The surface this binder covers is a strand edge and the neighboring sheet face of a BclA C-terminal domain-containing protein from Paenibacillaceae. The binder, a 63-residue miniprotein, lays a strand along that edge and two helices across the face. All structures and binding outcomes here come from computation, not measurement.

The target sequence is: MGTFLDQRSSMNASTTIAIAATTTPALFGDIGLQTQGVTGDGFGNNGSLIVDLAGTVGLSIVAPHTVTINVVRGSTIAGGTIIYTAVLPILSNISTIVSFNAQDLLAPAALLTQYTAFISGTGVAGVLLGTRIGPEAFWGVASQG

The binder starts as: QAVTHSLRYRGPFNGRTYRLMKRAFKEAMREYARQNNRTYTPEQEDAMFESNLGPVFRRRMAQ

Here is the predicted structure of the unmutated complex.
């Protein structure tokens, strides 16, 4: 049994929105989790630090395009560490909800560890892929054990 | 507009922790709904929590 440390939620849209989706990385989730472990708690003592991340993004994409979801430890793709990548080749026009789960087993022990979630695509920067139609939500749970 | 909510709490993954996690998640959904003049049913809130954080809770409780 692990020790719960922290939970954070980031919600841009819990229901329908209409924002352009382009190849340029766009932030849809941003949380800070307390990842400092504990000692002597009687549960999961000296266990490994684990961060569980989950998110949901609604998309309406015009085919053909490739959509990418990145989860980053840090504030930006370039400056942070990518811990999860999902690549979504869209071969027929689609409106759907994409859910994902990620784990960071290498999180540092810190009073605040930032995680961000981005949606982007391959191709010329700024090319329209379709629409972010909602929901857009991102969650994290930090635990030891 | 992003809405953030946190539960900073330390303890075992038990029934109390489950209830605290769920309440914090639903409060974030309700705060977002309020800020954006939207409404969610209790069923939508519960489904959102269970699909995203339910498996995390169960996985960590089982460890």
């Amino acid at each position: 049994m692990g020790t719960f440390l922290d939970q954070r939620s980031s919600m841009n849209a819990s229901t329908t929105i209409a924002i352009a989706a382009t190849t340029t990385p766009a932030l849809f989730g941003d949380i800070g989790l307390q990842t400092q472990g504990v000692t002597g708690d009687g549960f999961g003592n000296n266990g490994s630090l684990i961060v569980d991340l989950a998110g949901t993004v609604g998309l309406s994409i015009v085919a053909p395009h490739t959509v990418t979801i990145n989860v980053v430890r840090g504030s930006t793709i370039a400056g942070g560490t990518i811990i999860y990548t999902a690549v979504l080749p869209i071969l027929s026009n689609i409106s759907t909800i994409v859910s994902f789960n990620a784990q960071d087993l290498l999180a540092p022990a810190a009073l605040l560890t930032q995680y961000t979630a981005f949606i982007s695509g391959t191709g010329v920067a700024g090319v329209l892929l379709g629409t972010r139609i909602g929901p857009e939500a991102f969650w994290g749970v930090a635990s030891q054990g | 507009q992003a809405v953030t909510h946190s539960l900073r709490y330390r303890g075992p993954f038990n029934g109390r922790t489950y209830r605290l996690m769920k309440r914090a998640f639903k409060e974030a959904m309700r705060e977002y709904a309020r800020q954006n003049n939207r409404t969610y049913t209790p069923e939508q809130e519960d489904a959102m929590f269970e699909s995203n954080l339910g498996p995390v809770f169960r996985r960590r409780m089982a460890q």

Each design adds substitutions to the best sequence so far, the parent sequence. Residues belong to the binder unless I label them as the target's.

We begin with L7→Y, Y9→D, L53→E and R59→F. L7 and Y9 rest on target F4, L53 lies against target Q7 and W139, and R59 forms a salt bridge with target D52. With these substitutions, the predicted hold on the target loosens. No reliable bound arrangement emerges. Putting acids beside aromatic rings while removing a salt bridge could well be costly.

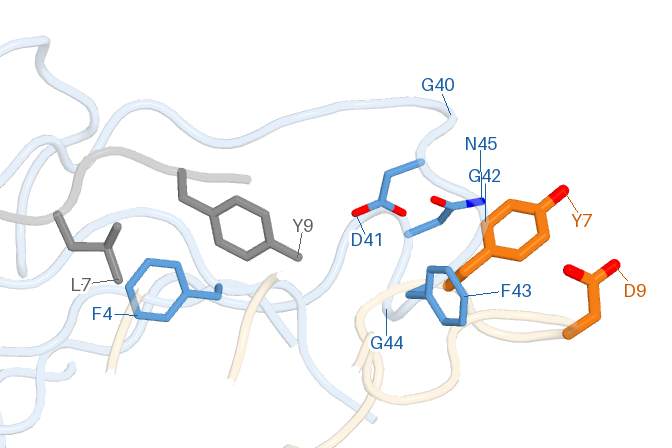
L7→Y and Y9→D near target F4 and F43, overlaid on the earlier pose, with old side chains gray, new ones orange and target residues blue. These views use one predicted model apiece and draw its polar contacts as dashes; only those that persist from model to model count as bonds in the text.

Next come A2→M, F25→R and R60→H. A2 grazes target S10 to N12, F25 covers target M11 and W139, and R60 contacts target G2 and I50 and pairs with target D52. The set seems to diminish predicted affinity. The binder's placement is uncertain, but arginine brings charge to a greasy patch, and histidine is probably a poor partner for the aspartate.

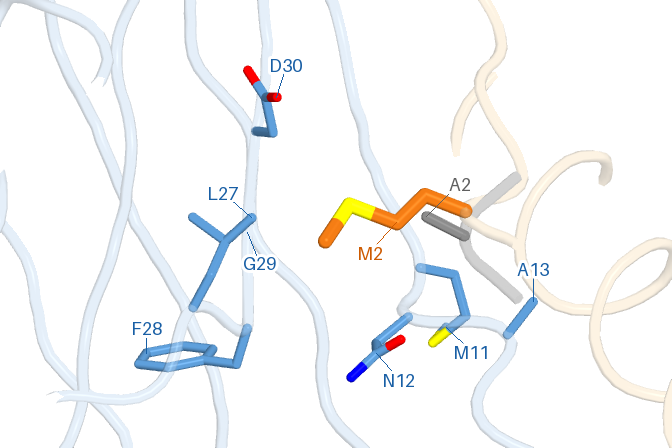
A2→M with target M11, N12 and A13.

Another design combines T4→V, F13→M, F25→Y and L53→R. T4 touches target S10, F13 nestles among target G2, T3, F4 and S143, and F25 and L53 share target W139. Once this variant is considered, binding is expected to decrease relative to the parent sequence. There is no dependable model of the complex; losing the ring at 13 and adding charge at 53 are both suspects.

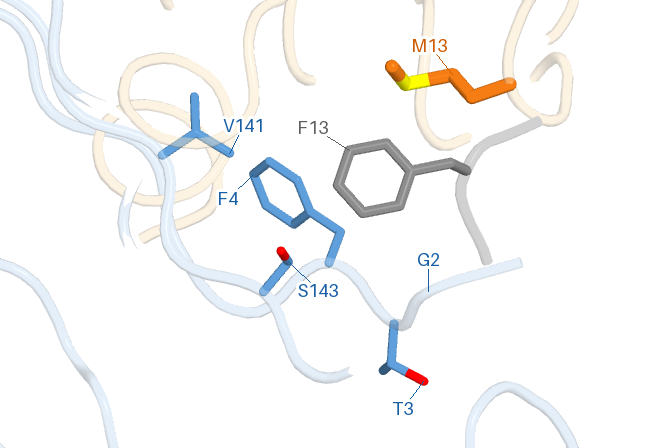
F13→M overlaid on the earlier pose, near target G2, F4 and S143.

Now take Y9→T, R10→E, F25→I and L53→F. Besides the residues on target F4 and W139, this alters R10, which lies against target L5 and V38 and hydrogen-bonds to target Q34 and the Q36 backbone. The computed affinity trails that of the parent sequence. The docking is unresolved, though glutamate clearly could not donate the hydrogen bonds that arginine does.

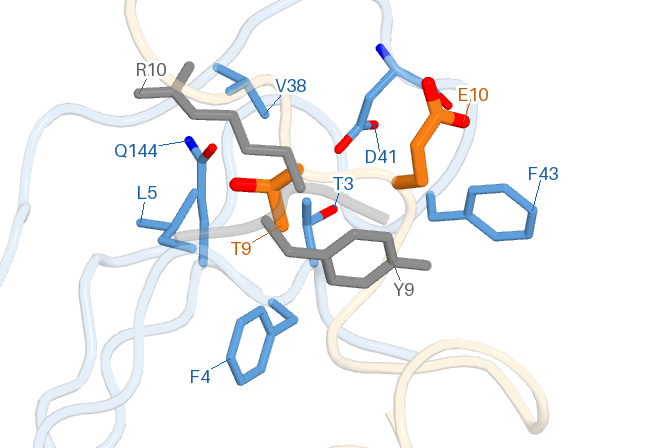
R10→E and Y9→T overlaid on the earlier pose, near target F4, L5 and V38.

Y9→V and V56→I change the tyrosine on target F4 and a valine against target D52 and V141. With this pair, the modelled grip weakens. The binder finds no convincing position. Isoleucine adds just one carbon, so I suspect the lost aromatic ring more, although the pair does not separate them.

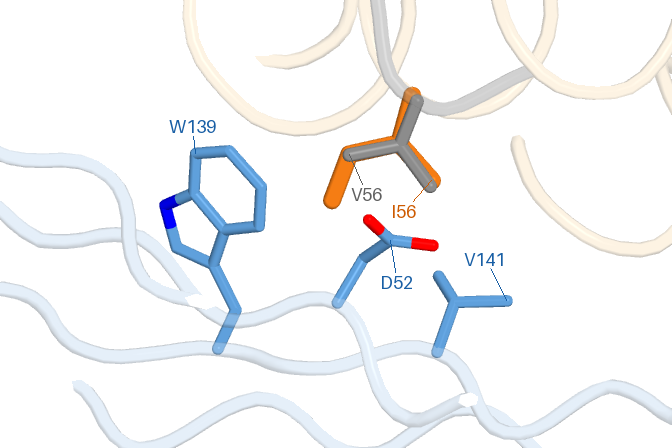
V56→I with target D52, W139 and V141.

F25→G and A28→V both sit on the first helix, where F25 covers target M11 and W139 and A28 only brushes target S9 and M11. Together they seem to enhance predicted affinity, and this becomes the parent sequence. V28 now sits firmly against target S9 and M11, G25 makes only glancing contact, and L53 gains target V141. Moving bulk one turn along the helix may let the binder settle better, which would fit the poorer designs that kept a sizable residue at 25.

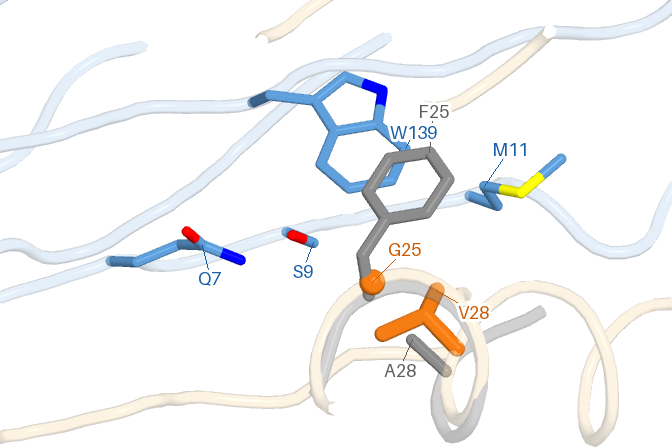
F25→G and A28→V with target Q7, S9, M11 and W139.

On that background come L7→F and R60→H. L7 touches target F4 and pairs its backbone with target Q7, while R60 meets target I50 and D52. Binding is expected to fall far below that of the parent sequence. No trustworthy pose results. Phenylalanine may crowd target F4, and histidine again gives up arginine's reach and dependable charge.

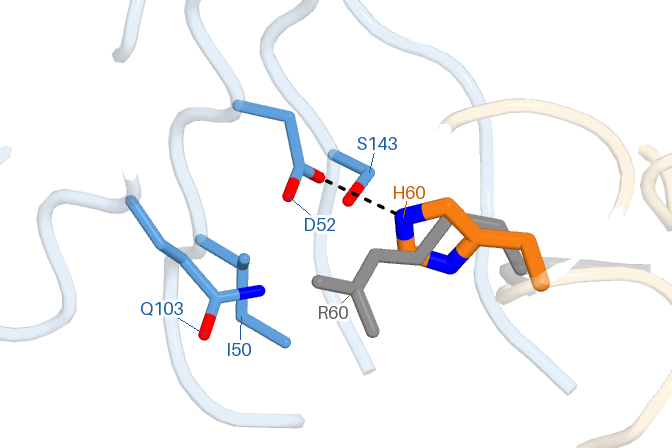
R60→H with target I50, D52 and Q103.

Y9→R, F13→V and R38→A replace two rings bordering target F4 and an arginine that skims target T15. The predicted affinity trails that of the parent sequence by a wide margin. The complex is poorly defined, plausibly because target F4 loses aromatic cover on two sides.

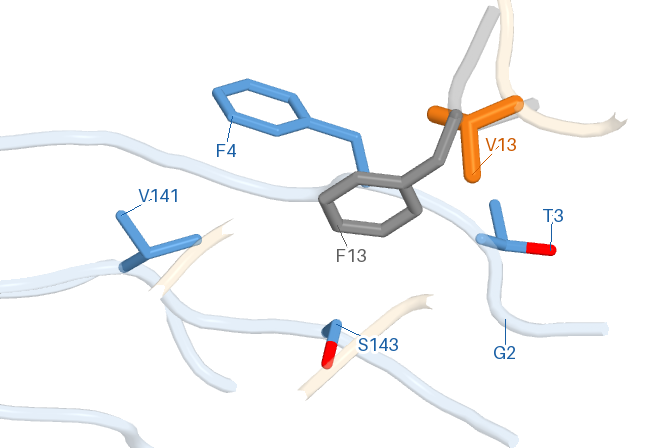
F13→V overlaid on the earlier pose, near target G2, F4 and V141.

Consider L7→Q, N52→R and L53→V. L7 adjoins target F4, N52 hydrogen-bonds to target T56 and rests on target W139, and L53 spans target Q7, W139 and V141. With these, the predicted hold loosens sharply. The binding mode is undetermined, but the changes make both aromatic sites less hydrophobic in their surroundings, a likely penalty.

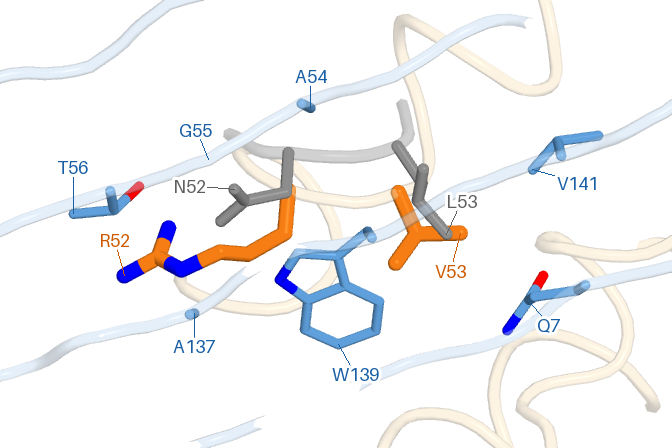
N52→R and L53→V overlaid on the earlier pose, near target T56, W139 and V141.

Then we have H5→S, F13→Y and N36→D. H5 pairs its backbone with target S9, F13 occupies the site by target G2 and F4, and N36 touches target A13. The combination seems to diminish computed affinity greatly. Without a credible pose, I can only suggest that the tyrosine hydroxyl is awkward to bury, or that serine supports the strand less well.

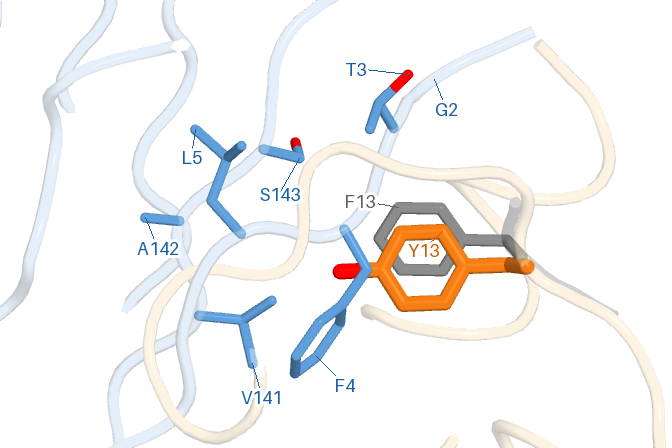
F13→Y overlaid on the earlier pose, near target F4, V141 and S143.

F13→W, N52→L and V56→I alter the ring beside target F4, the asparagine at target T56 and W139, and the valine by target D52 and V141. Binding is expected to increase, and all three are carried forward. W13 keeps target G2, F4 and S143 and reaches target V141. L52 spreads over target A54, G55, A137 and W139, while I56 stays against target D52. Added nonpolar burial probably outweighs the lost hydrogen bonds from position 52 and Y32. V56→I appeared earlier in a weaker design, so its own contribution is unclear.

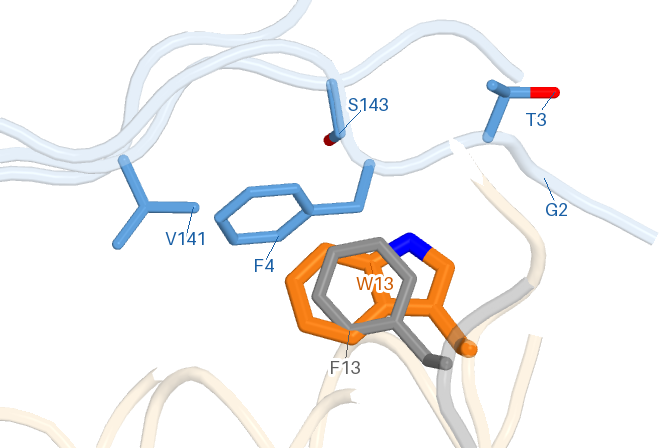
F13→W with target G2, F4, V141 and S143.

At the chain ends, Q1→W, A2→T and Q63→K replace residues that hardly engage anything, the first two near target N12 and the third near target M1, I50 and G145. The predicted affinity lies far below that of the parent sequence. Yet W1 leans on target N12, T2 hydrogen-bonds to it, and K63 bonds to the target G145 backbone. N36 loses target A13, but the contacts do not explain so large a drop.

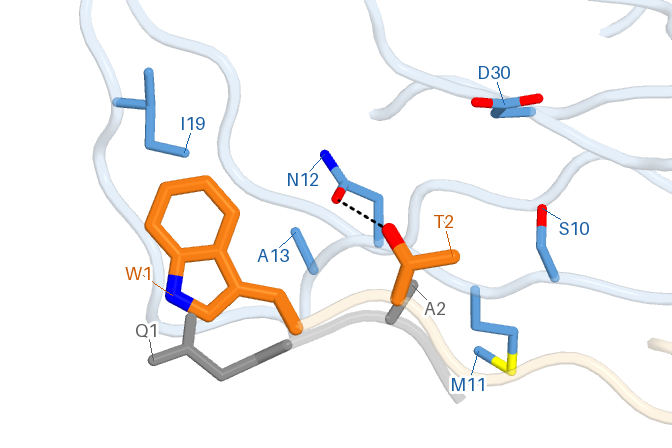
Q1→W and A2→T with target M11, N12 and A13.

The next design carries A2→I, G11→E, F49→T and L53→P. A2 and F49 have only marginal contacts, G11 shares a backbone hydrogen bond with target F4, and L53 sits on target Q7, W139 and V141. With these, the modelled hold slackens markedly. The binder cannot be placed with confidence. Proline may disrupt the second helix, and the loop may need glycine's conformational freedom.

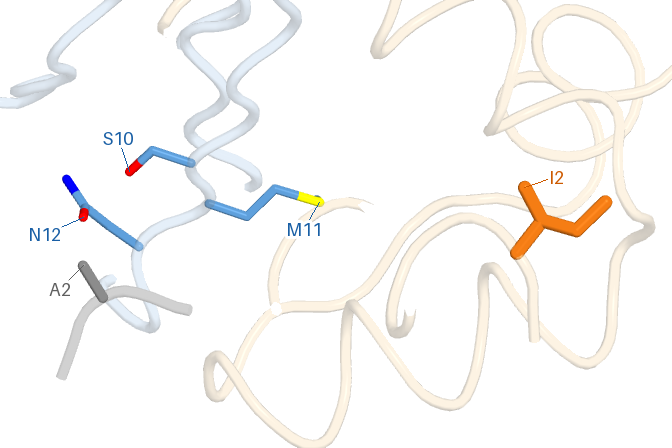
A2→I overlaid on the earlier pose, near target S10, M11 and N12.

Y9→V and T17→V change two residues that both contact target F4. The pair seems to reduce predicted affinity steeply. V17 maintains its contact, but V9 scarcely reaches the ring, and new hydrogen bonds from S6 and R8 apparently do not compensate. As with the earlier Y9→V design, I infer that valine is too short to replace tyrosine.

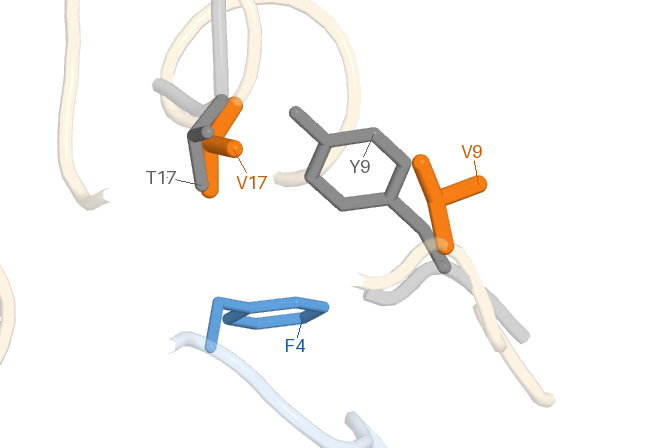
Y9→V and T17→V with target F4.

In A2→E with R10→S, the alanine is peripheral, near target S10, whereas the arginine contacts target L5 and V38 and hydrogen-bonds to target Q34 and Q36. Binding is expected to decrease relative to the parent sequence. E2 gains a hydrogen bond to target S10, and R8 a salt bridge to target D6, but the serine at 10 makes only faint contact. Losing arginine's long reach is the likely cost.

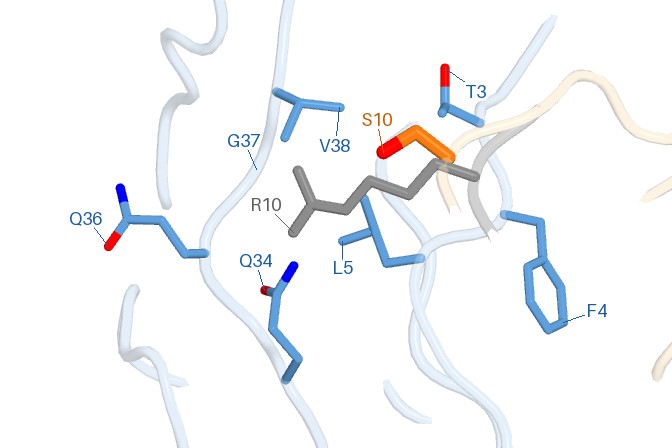
R10→S with target L5, Q34, Q36 and V38.

H5→D, T17→V and Q63→F involve the strand residue paired with target S9, the threonine on target F4, and a terminus loosely near target I50. The computed affinity falls well short of the parent sequence's. No firm pose is available. Aspartate, like the serine tried here before, is a modest strand former and may weaken the edge pairing.

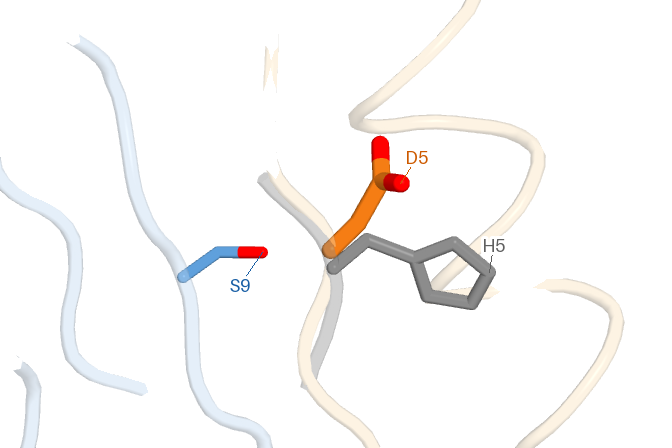
H5→D with target S9.

Now come R8→T, Y9→I, L52→Y and R60→T. R8 has no persistent partner, but Y9 covers target F4, L52 fills the patch by target A54 and W139, and R60 pairs with target D52. With these, the predicted hold is much looser. The placement is again unreliable. A ring and a salt bridge disappear together, and tyrosine may be too large at 52.

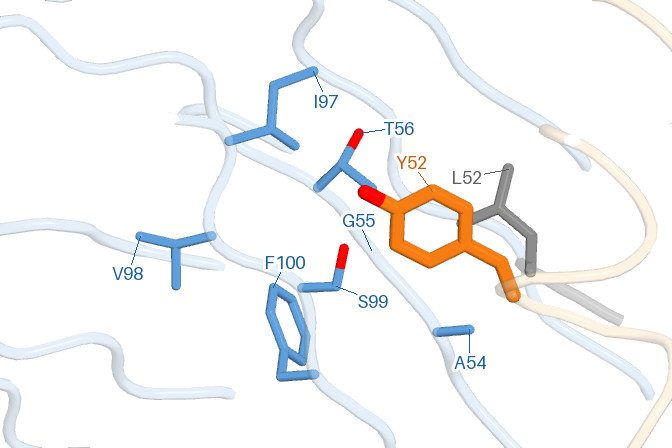
L52→Y overlaid on the earlier pose, near target A54, G55 and T56.

R8→Q, M21→F and R60→W replace the same unengaged arginine, a methionine against target F4 and Q7, and the arginine at target I50 and D52. They seem to diminish predicted affinity severely. The model settles on no clear arrangement. Tryptophan cannot form the salt bridge, and phenylalanine may fit less easily than flexible methionine.

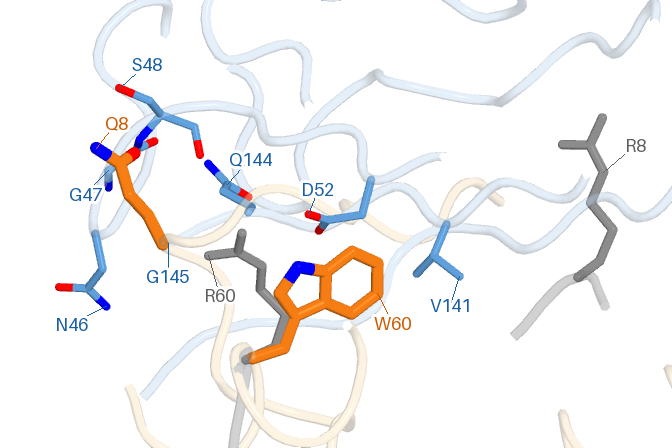
R60→W and R8→Q overlaid on the earlier pose, near target D52, V141 and Q144.

Take H5→L, T17→V, A24→H and F57→V. H5 pairs with target S9, T17 touches target F4, A24 just skirts target Q7, and F57 has no lasting target contact. Binding is expected to increase over the parent sequence, and these substitutions are kept. H24 now lies against target Q7 and S9 and hydrogen-bonds to the serine. The residues at 5 and 17 preserve their contacts, and V57 stays off the target. S6 and R10 gain hydrogen bonds, while M21 loses target Q7. H24 is an attractive explanation, though nothing isolates it, and T17→V also featured in two much weaker designs.

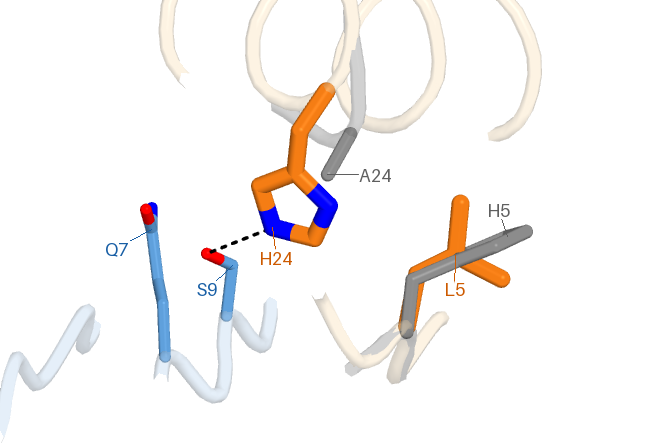
H5→L and A24→H with target Q7 and S9.

That design is the best overall, with a confidently modelled interface and predicted binding far stronger than at the start.

Its sequence is: QAVTLSLRYRGPWNGRVYRLMKRHGKEVMREYARQNNRTYTPEQEDAMFESLLGPIVRRRMAQ

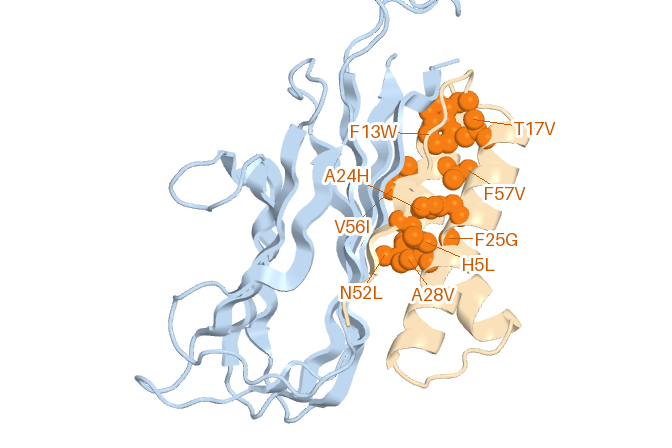
The final complex, with the target pale blue, the binder pale orange and side chains that differ from the start as orange spheres.

The predictions favor a binder that pairs its backbone with the target's edge strand, here through positions 3, 5, 7 and 11, and surrounds two aromatic residues. Target F4 is best served by leucine at 7, tyrosine at 9 and tryptophan at 13, with valine at 17 and methionine at 21 completing the enclosure. Around target W139 and M11, the preference is for moderate aliphatic side chains: leucines at 52 and 53, and valine at 28 alongside glycine at 25. Polar contacts finish the interface, with histidine at 24 on target S9, arginine at 10 reaching the target L5 and Q36 backbones, and arginines at 59 and 60 on target D52.

The predictions disfavor replacing Y9, R10, L53 or R60, putting charge on the hydrophobic patches, and using short polar residues at 5. Extra contacts at the termini bring no predicted benefit in the designs that make them. Since every design changes several residues at once, these preferences are inferences from combinations.